# Refining an antibody Fv against an archaeal CARD domain-containing protein

The target is a CARD domain-containing protein from *Ignisphaera aggregans*, possibly just one domain of it. The binding site spans helices, strands and loops, and is rich in charged side chains.

Target sequence: MVKRKRDRLSILFDILKALSEEPQNPTKLAVLVNMPYDRLKKILDELVEKGLLQYEEQGRVRIYSLSKDGCKVYEELRRVRKVLQDYGLLD

Starting Fv: VH: EVQLVESGGGLVQPGGSLRLSCAASGFTFDDEFMVWVRQAPGKGLEWVAFISRFADNTYYADTMKGRFTISRDNSKNTLYLQMNSLRAEDTAVYYCTRDSYPPYTLDVWGQGTLVTVSS VL: DIQMTQSPSSLSASVGDRVTITCSASSSVINIYWYQQKPGKSPKPWIYRTSNLESGVPSRFSGSGSGTDFTLTISSLQPEDFATYYCQHDFIFKYTFGQGTKVEIK

Folding the sequences together gives this model.
């Protein structure tokens, strides 16, 4: 049984959605978005550099959250997904 | 012009509830993040809560968690703060403010509404 | 959470004096914001992103700093500058204010 690969937009949405609910450490976030830790870490580094995510250090662990720009991107994506779901084009 | 007007303050007993409103005008309300900040008499500014443009994200100061709820009705250009289980230390002027990031932060403030929690 | 500590808590100075207010963060921050508040009034945005004056703010005001240490400077204090000044930082949708610096004119 082979799972379909998520495209980049779906991966972005899953990460932003999980972080919109609460800030997360990368280990828990990897579980929430069903992704290997090493792959997720590279994506998180990219999203921080692009200004969509922020983090703070709590001891030896980073806690990631949305930036204000990330919050705006998530809101646009959520609204577009809602429209497509209403047309039956997405689950 | 750009304006925020708070209302709903007043005298309430400890343990009571109040709902504050903030009427927005002169700008596109659903383009902006909204924030509540309070100031106890003779004291400094203290952040209360944040709400994103379409309410997908809300955040609260730790001392208000579980007692206060921020909400907005974009069709009415109105921001709300529901305050429950009020305590004497919640006595303050409550300001509605807009966060116009980027490049600003809290750039438009209302005149405030006074909440007094006293027996 | 990041703490913002202002110094001094209050000061008294003469018209024409140079006044410096400091704001220290408990850990490094990218930008801070300053607000002016006069008695009985709501806060006014004063300086955004550390060093940019809001519209209508006189050029005698300036902001500077980086990392954990930031300043607001009034080059030549005027009677209308009597107010309380707050620094502020926001990170992860948490807004943190300094305790304020009250500036009084002799």
């Amino acid at each position: 049984m082979v799972k379909r690969k998520r495209d980049r937009l779906s991966i972005l949405f899953d990460i932003l959605k999980a972080l919109s609910e609460e800030p997360q450490n990368p280990t828990k976030l990897a579980v929430l978005v069903n992704m290997p830790y090493d792959r997720l870490k590279k994506i998180l580094d990219e999203l921080v550099e692009k200004g969509l995510l922020q983090y703070e250090e709590q001891g030896r662990v980073r806690i990631y959250s949305l930036s204000k720009d990330g919050c705006k991107v998530y809101e646009e994506l959520r609204r577009v997904r809602k429209v497509l779901q209403d047309y039956g084009l997405l689950d | 012009e750009v304006q925020l007007v708070e209302s709903g303050g007043g005298l309430v007993q400890p343990g009571g509830s109040l709902r504050l409103s903030c009427a927005a005008s002169g700008f596109t309300f659903d383009d902006e993040f909204m924030v509540w900040v309070r100031q106890a008499p003779g004291k400094g500014l203290e952040w209360v809560a944040f709400i994103s443009r379409f309410a997908d994200n809300t955040y609260y100061a730790d001392t208000m968690k579980g007692r206060f709820t921020i909400s907005r009705d974009n069709s009415k250009n109105t921001l709300y703060l529901q305050m429950n289980s009020l305590r004497a230390e919640d006595t303050a002027v409550y300001y509605c403010t807009r966060d116009s990031y980027p490049p600003y932060t809290l750039d438009v403030w209302g005149q405030g509404t006074l909440v007094t929690v006293s027996s | 959470d990041i703490q913002m500590t202002q110094s001094p808590s209050s000061l008294s100075a003469s018209v024409g004096d140079r006044v410096t207010i400091t704001c220290s963060a408990s850990s490094s921050v990218i930008n801070i914001y300053w607000y002016q508040q006069k008695p009985g009034k709501s806060p006014k945005p004063w300086i955004y992103r550390t060093s940019n004056l809001e519209s209508g703010v006189p050029s005698r005001f300036s902001g500077s700093g980086s990392g954990t240490d930031f300043t607001l400077t009034i080059s030549s204090l005027q009677p209308e500058d009597f107010a309380t000044y707050y620094c502020q930082h926001d990170f992860i949708f948490k807004y943190t204010f300094g305790q304020g610096t009250k500036v009084e004119i002799k």

Binder residues are marked HC (heavy chain) or LC (light chain) and numbered sequentially along each chain; unmarked residues belong to the target. All structures here are modelled, and all outcomes are predicted from them rather than measured. Each variant is built on and compared with the incumbent, the best design so far.

## 1. HC Ala55Gly + LC Ile92Asn

HC Ala55, in CDR-H2, only grazes Glu75, while LC Ile92, in CDR-L3, rests against Glu56 and Ser65. If both replacements are made, the binder is predicted to bind better, and this variant becomes the incumbent.

HC Gly55 still only grazes Glu75, but LC Asn92 hydrogen-bonds to Gln54 and Ser65, and HC Tyr59 to the Ser20 backbone. An amide may suit these polar strands, and glycine may ease the loop's turn, but their contributions cannot be separated.

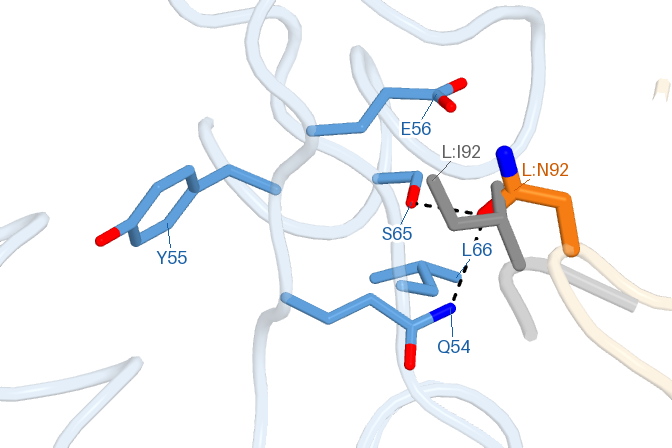
LC Ile92Asn near Gln54, Glu56 and Ser65, with the old side chain gray, the new one orange and target residues blue. Only one of the repeated predictions is pictured each time, with dashes for its possible hydrogen bonds; the text follows the consensus of the predictions, so the two can differ.

## 2. HC Arg53Glu

HC Arg53, in CDR-H2, lies against Lys72, hydrogen-bonds to its backbone and forms salt bridges with Glu75 and Glu76. There is reason to expect that reversing its charge makes binding neither stronger nor weaker. The incumbent stays.

HC Glu53 pairs with Lys72 and keeps a backbone hydrogen bond to Glu75. The new salt bridge may offset repulsion from Glu75 and Glu76.

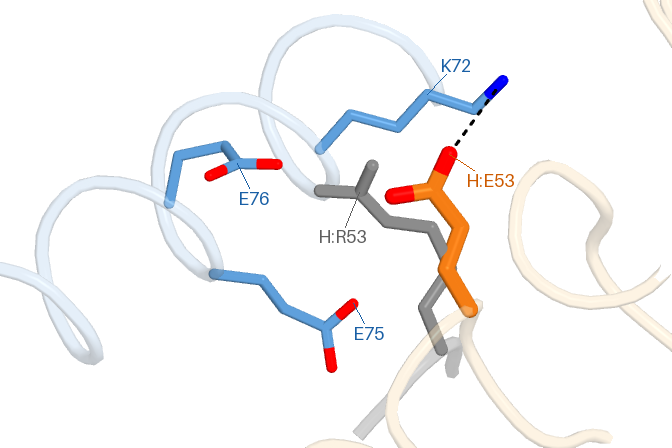
HC Arg53Glu beside Lys72, Glu75 and Glu76.

## 3. HC Phe33Tyr

HC Phe33, in CDR-H1, nestles against Lys68, Cys71 and Lys72. When it comes to adding a hydroxyl here, predicted binding gets worse, so phenylalanine stays.

Tyrosine keeps those contacts and adds hydrogen bonds to the Lys68 and Lys72 backbones. These may not repay the cost of stripping water from the hydroxyl.

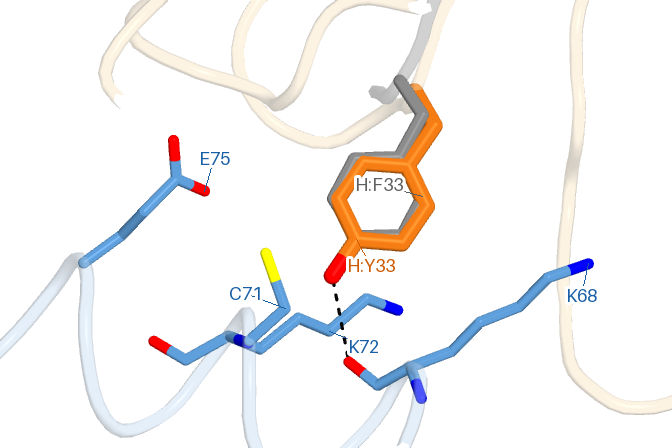
HC Phe33Tyr with Lys68, Cys71 and Lys72.

## 4. LC Phe93Tyr

LC Phe93, in CDR-L3, touches Leu66, Lys68 and Cys71. If it becomes tyrosine, the binder is expected to bind far worse, and the variant is dropped.

Tyrosine hydrogen-bonds to the Leu66 and Ser67 backbones but retains packing only with Cys71, while HC Phe54 and HC Tyr59 lose hydrogen bonds. A polar ring tip seems poorly tolerated here.

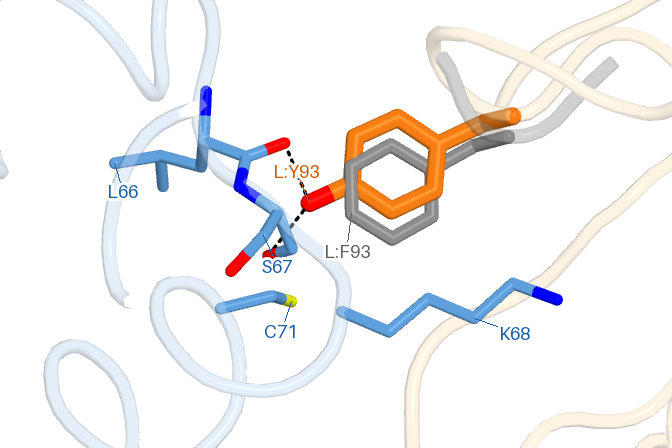
LC Phe93Tyr among Leu66, Ser67, Lys68 and Cys71.

## 5. HC Asn57Val

HC Asn57, in CDR-H2, hydrogen-bonds to the Ser20 backbone and touches Cys71. There is reason to expect that valine makes binding stronger, and it is carried forward.

Valine sits against Cys71 and Tyr74, and the backbones of HC Gly55 and HC Asp56 gain hydrogen bonds to Glu75. Nonpolar packing and a better-seated loop probably outweigh the lost bonds to Ser20, including that from HC Tyr59.

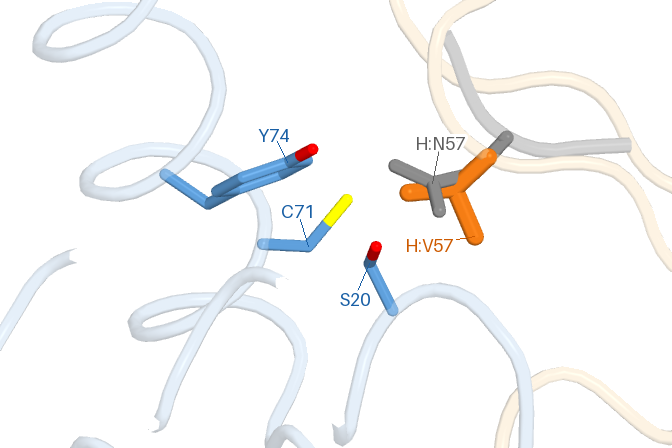
HC Asn57Val near Ser20, Cys71 and Tyr74.

## 6. HC Asp56Trp

HC Asp56, in CDR-H2, forms a salt bridge with Arg78 but lies close to the like-charged Glu75. Now, when it comes to tryptophan here, computed binding stays about where it was, and the incumbent stands.

Tryptophan keeps the backbone bond to Glu75 and spreads over Glu75, Arg78 and Arg79, while CDR-H3 contacts rearrange. Broader packing and relief of repulsion may balance the lost salt bridge.

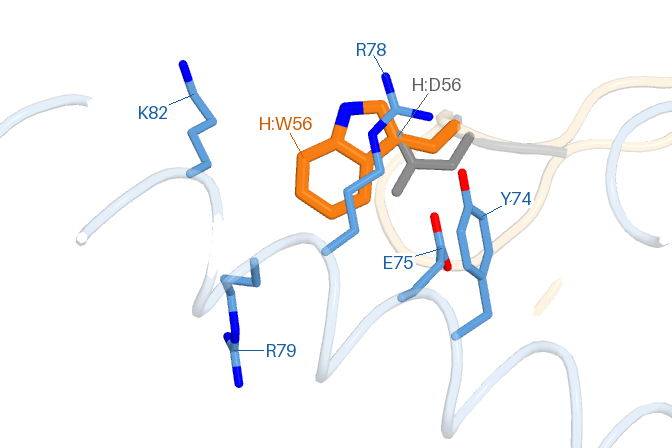
HC Asp56Trp beside Glu75, Arg78 and Arg79.

## 7. HC Asp56Glu + LC Phe93Tyr

HC Asp56 pairs with Arg78, and LC Phe93 now covers Leu66, Ser67, Lys68 and Cys71. If both are replaced, the binder is predicted to bind far worse. Neither replacement is kept.

Glutamate preserves the salt bridge, and tyrosine hydrogen-bonds to the backbone from Leu66 to Lys68. Variant 4 makes tyrosine the likely culprit, although glutamate may contribute.

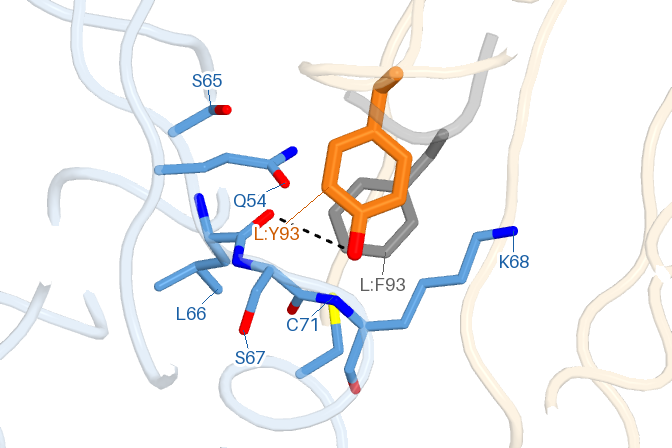
LC Phe93Tyr with Leu66, Ser67, Lys68 and Cys71.

## 8. HC Phe54Lys

HC Phe54, in CDR-H2, leans on Glu75 and Arg79, and its backbone hydrogen-bonds to Glu75. There is reason to expect that lysine leaves binding about as strong as before, so the incumbent remains.

Lysine makes the same contacts despite its different chemistry, suggesting that the backbone matters more here than the ring.

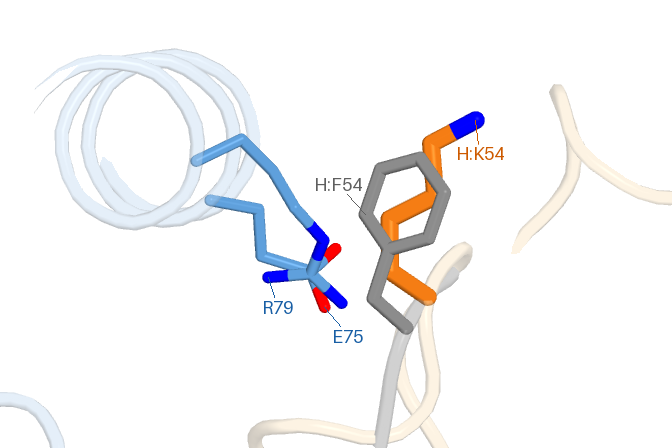
HC Phe54Lys next to Glu75 and Arg79.

## 9. LC Phe93Trp

LC Phe93 lies across Leu66, Ser67, Lys68 and Cys71. When it comes to enlarging this ring, modelled binding holds roughly steady, and phenylalanine is retained.

Tryptophan instead touches Pro23 and Ser65, hydrogen-bonding to Ser65 and the Leu66 backbone, while HC Phe50 meets Cys71. The position apparently has room for a larger ring, so size alone is unlikely to explain the tyrosine result.

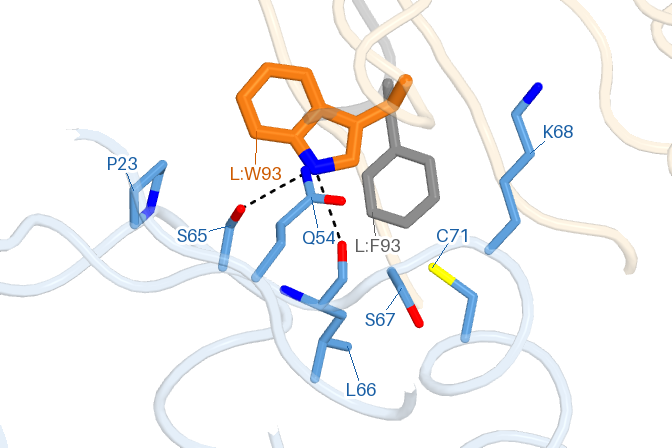
LC Phe93Trp near Pro23, Ser65, Leu66 and Cys71.

## 10. LC Phe91Tyr

LC Phe91, in CDR-L3, rests on Gln54 and Glu56. If tyrosine takes its place, the binder is expected to bind better. This variant becomes the incumbent.

The ring keeps its packing and gains a hydrogen bond to the Tyr55 backbone. The hydroxyl plausibly finds an available partner on this strand without displacing the ring.

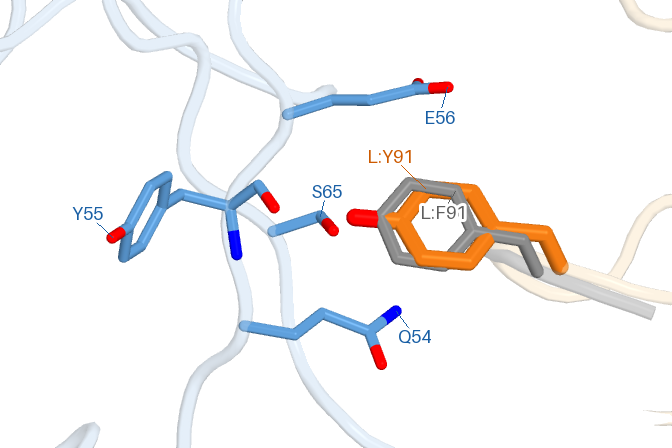
LC Phe91Tyr alongside Gln54, Tyr55 and Glu56.

## 11. HC Arg53Ala + HC Tyr104Asp

HC Arg53 engages Lys72, Glu75 and Glu76, whereas HC Tyr104, in CDR-H3, has no lasting target contact. There is reason to expect that this pair makes binding weaker, and it is discarded.

Alanine keeps only the backbone bond to Glu75, and aspartate makes no consistent contact either. Losing the arginine's interactions is a plausible cause, but an indirect effect through CDR-H3 is also possible.

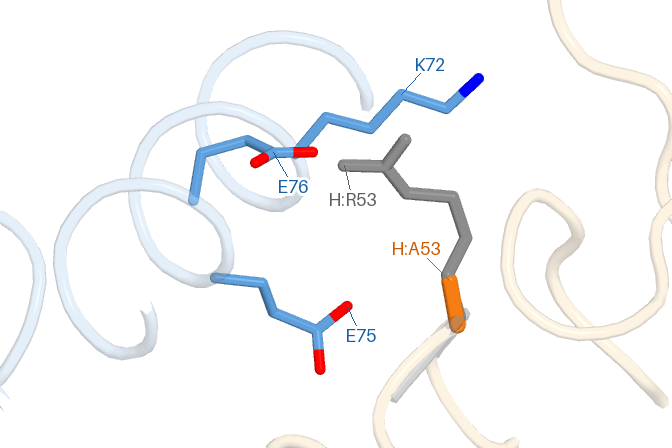
HC Arg53Ala with Lys72, Glu75 and Glu76.

## 12. HC Asp56Glu

HC Asp56, which touches Glu75 and pairs with Arg78, is now lengthened on its own. When it comes to this replacement, predicted binding gets worse, so aspartate stays.

Glutamate preserves the salt bridge, packing and backbone bond, so the contacts do not explain the decline. Its more flexible side chain may cost more to hold in place.

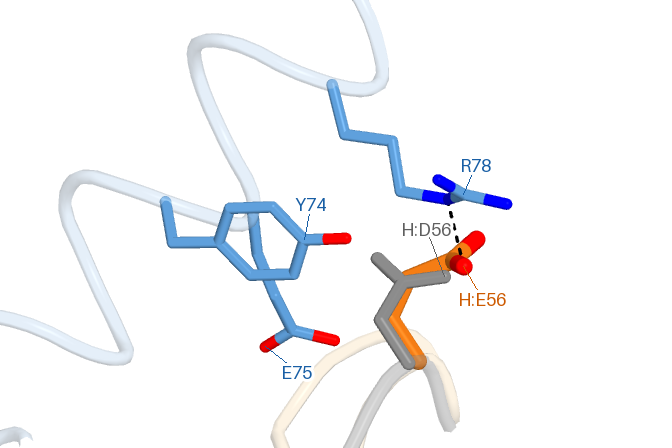
HC Asp56Glu near Tyr74, Glu75 and Arg78.

## 13. HC Phe33Pro

The HC Phe33 ring contacts Lys68, Cys71 and Lys72. If proline replaces it, the binder is predicted to bind far worse, and the incumbent holds.

No reliable binding arrangement emerges, so new contacts cannot be described. Proline removes the aromatic surface and constrains the backbone, either of which could be responsible.

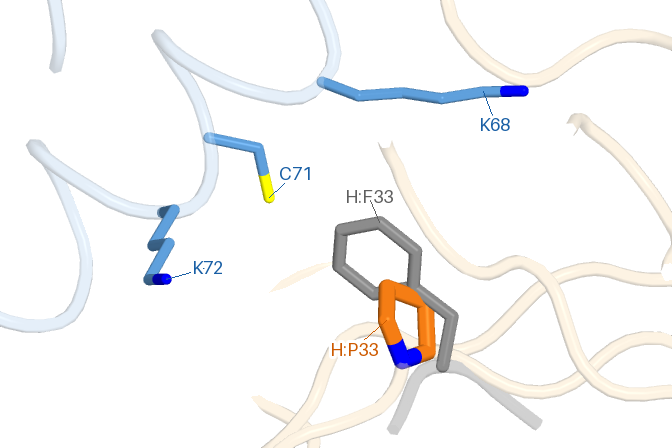
HC Phe33Pro with Lys68, Cys71 and Lys72.

## 14. LC Asn92Phe

In the present incumbent, LC Asn92 only brushes Pro23, Gln54, Ser65 and Leu66. There is reason to expect that phenylalanine makes binding weaker, so asparagine remains.

The new ring lies against Gln54, Tyr55 and Glu56, but LC Tyr91 loses its hydrogen bond to Tyr55. The adjacent rings may compete for the same stretch of strand.

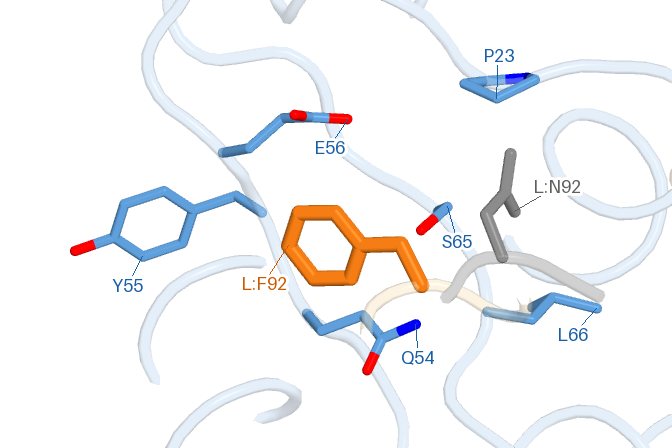
LC Asn92Phe beside Gln54, Tyr55 and Glu56.

## 15. HC Arg53Ser + HC Tyr101Lys

HC Arg53 contacts Lys72, Glu75 and Glu76. HC Tyr101, in CDR-H3, rests on Lys68 and Asp69 and hydrogen-bonds to Asp69 and, through its backbone, Lys72. Now, when it comes to replacing both, computed binding gets far worse, and neither replacement is kept.

Serine retains only the backbone bond to Glu75. Lysine scarcely reaches Lys68, which loses its salt bridge with LC Asp90. Lost packing and added positive charge near Lys68 could both contribute.

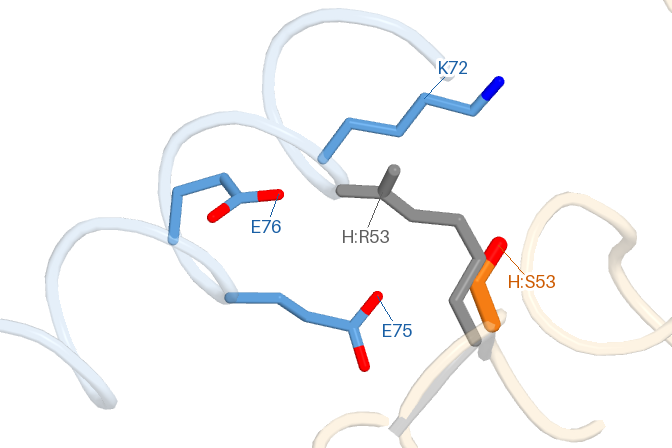
HC Arg53Ser near Lys72, Glu75 and Glu76.

## 16. HC Asp56Ile + HC Asp99Val

HC Asp56 forms a salt bridge with Arg78, as HC Asp99 in CDR-H3 does with Lys68. If both become nonpolar, the binder is expected to bind far worse. The incumbent stays.

The complex cannot be modelled with confidence. Since variant 6 tolerates losing the charge of HC Asp56, suspicion falls on HC Asp99Val, though branched isoleucine could also disturb CDR-H2.

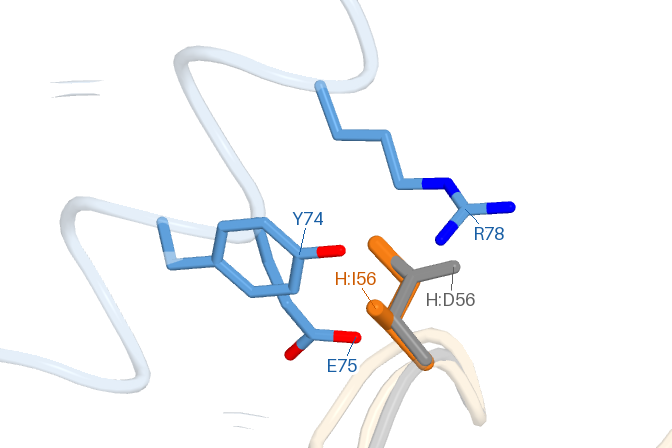
HC Asp56Ile, laid onto the incumbent's pose, with Tyr74, Glu75 and Arg78.

## 17. HC Ser52Ala

HC Ser52, in CDR-H2, hydrogen-bonds to Glu75. There is reason to expect that removing its hydroxyl makes binding weaker, so serine is retained.

Alanine merely touches Glu75, and HC Gly55 also loses its backbone bond to that residue. The hydroxyl probably helps organize the loop around the carboxylate.

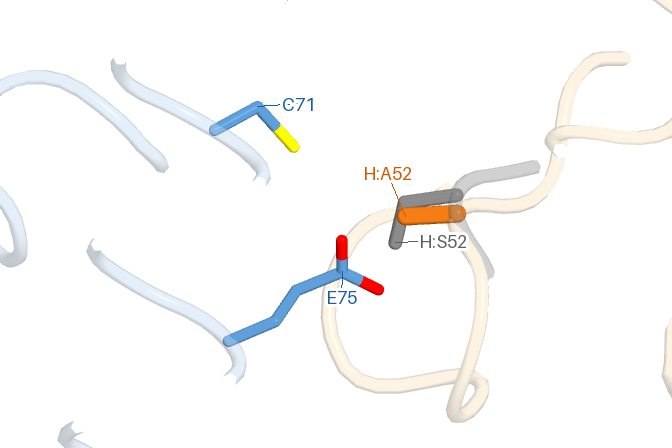
HC Ser52Ala beside Cys71 and Glu75.

## 18. HC Phe33Asn

HC Phe33 presents a broad nonpolar face to Lys68, Cys71 and Lys72. When it comes to asparagine here, predicted binding gets far worse, and the variant is set aside.

The binder has no dependable placement on the target. A small polar amide presumably cannot stand in for a ring against cysteine and the hydrocarbon stems of the lysines.

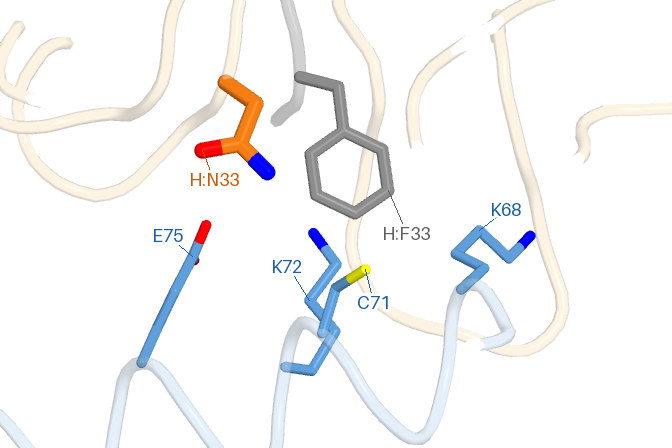
HC Phe33Asn with Lys68, Cys71 and Lys72.

## What the predictions favor

The best design is variant 10, carrying HC Ala55Gly + HC Asn57Val + LC Phe91Tyr + LC Ile92Asn. It is predicted to bind far better than the starting Fv, with a confidently modelled interface.

Final Fv: VH: EVQLVESGGGLVQPGGSLRLSCAASGFTFDDEFMVWVRQAPGKGLEWVAFISRFGDVTYYADTMKGRFTISRDNSKNTLYLQMNSLRAEDTAVYYCTRDSYPPYTLDVWGQGTLVTVSS VL: DIQMTQSPSSLSASVGDRVTITCSASSSVINIYWYQQKPGKSPKPWIYRTSNLESGVPSRFSGSGSGTDFTLTISSLQPEDFATYYCQHDYNFKYTFGQGTKVEIK

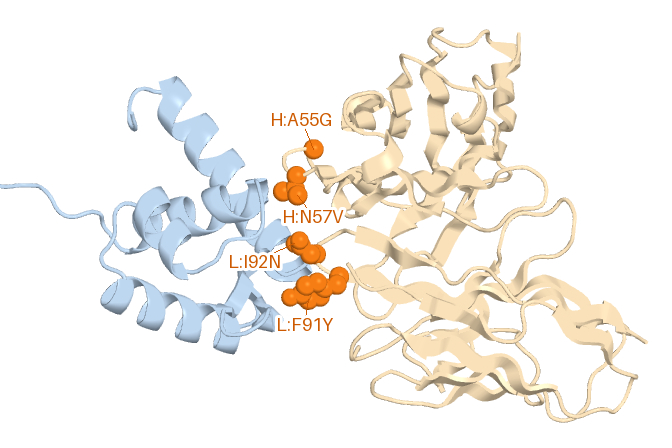
The final complex, with the target pale blue, the binder pale orange and side chains that differ from the start as orange spheres.

Around Cys71, the predictions favor nonpolar side chains: HC Phe33, HC Val57 and LC Phe93, where tryptophan is also tolerated. Nearby, they support keeping HC Asp99 and LC Asp90 paired with Lys68, and HC Tyr101 against Asp69, although none of these is tested alone.

Glu75 is best met by the HC Ser52 hydroxyl and the backbone from HC Arg53 through HC Asp56. Side chains here have some freedom, since HC Arg53Glu, HC Phe54Lys and HC Asp56Trp are each roughly neutral, but HC Asp56Glu is disfavored. Along the strands, the predictions prefer LC Tyr91, which both packs and hydrogen-bonds, beside a modest polar residue such as LC Asn92.

They argue against removing the HC Phe33 ring or the HC Ser52 hydroxyl, placing a bulky ring at LC position 92, and adding a hydroxyl to HC Phe33 or LC Phe93. An extra hydrogen bond appears useful on this target's polar strand, while the patch around Cys71 is better served by nonpolar packing.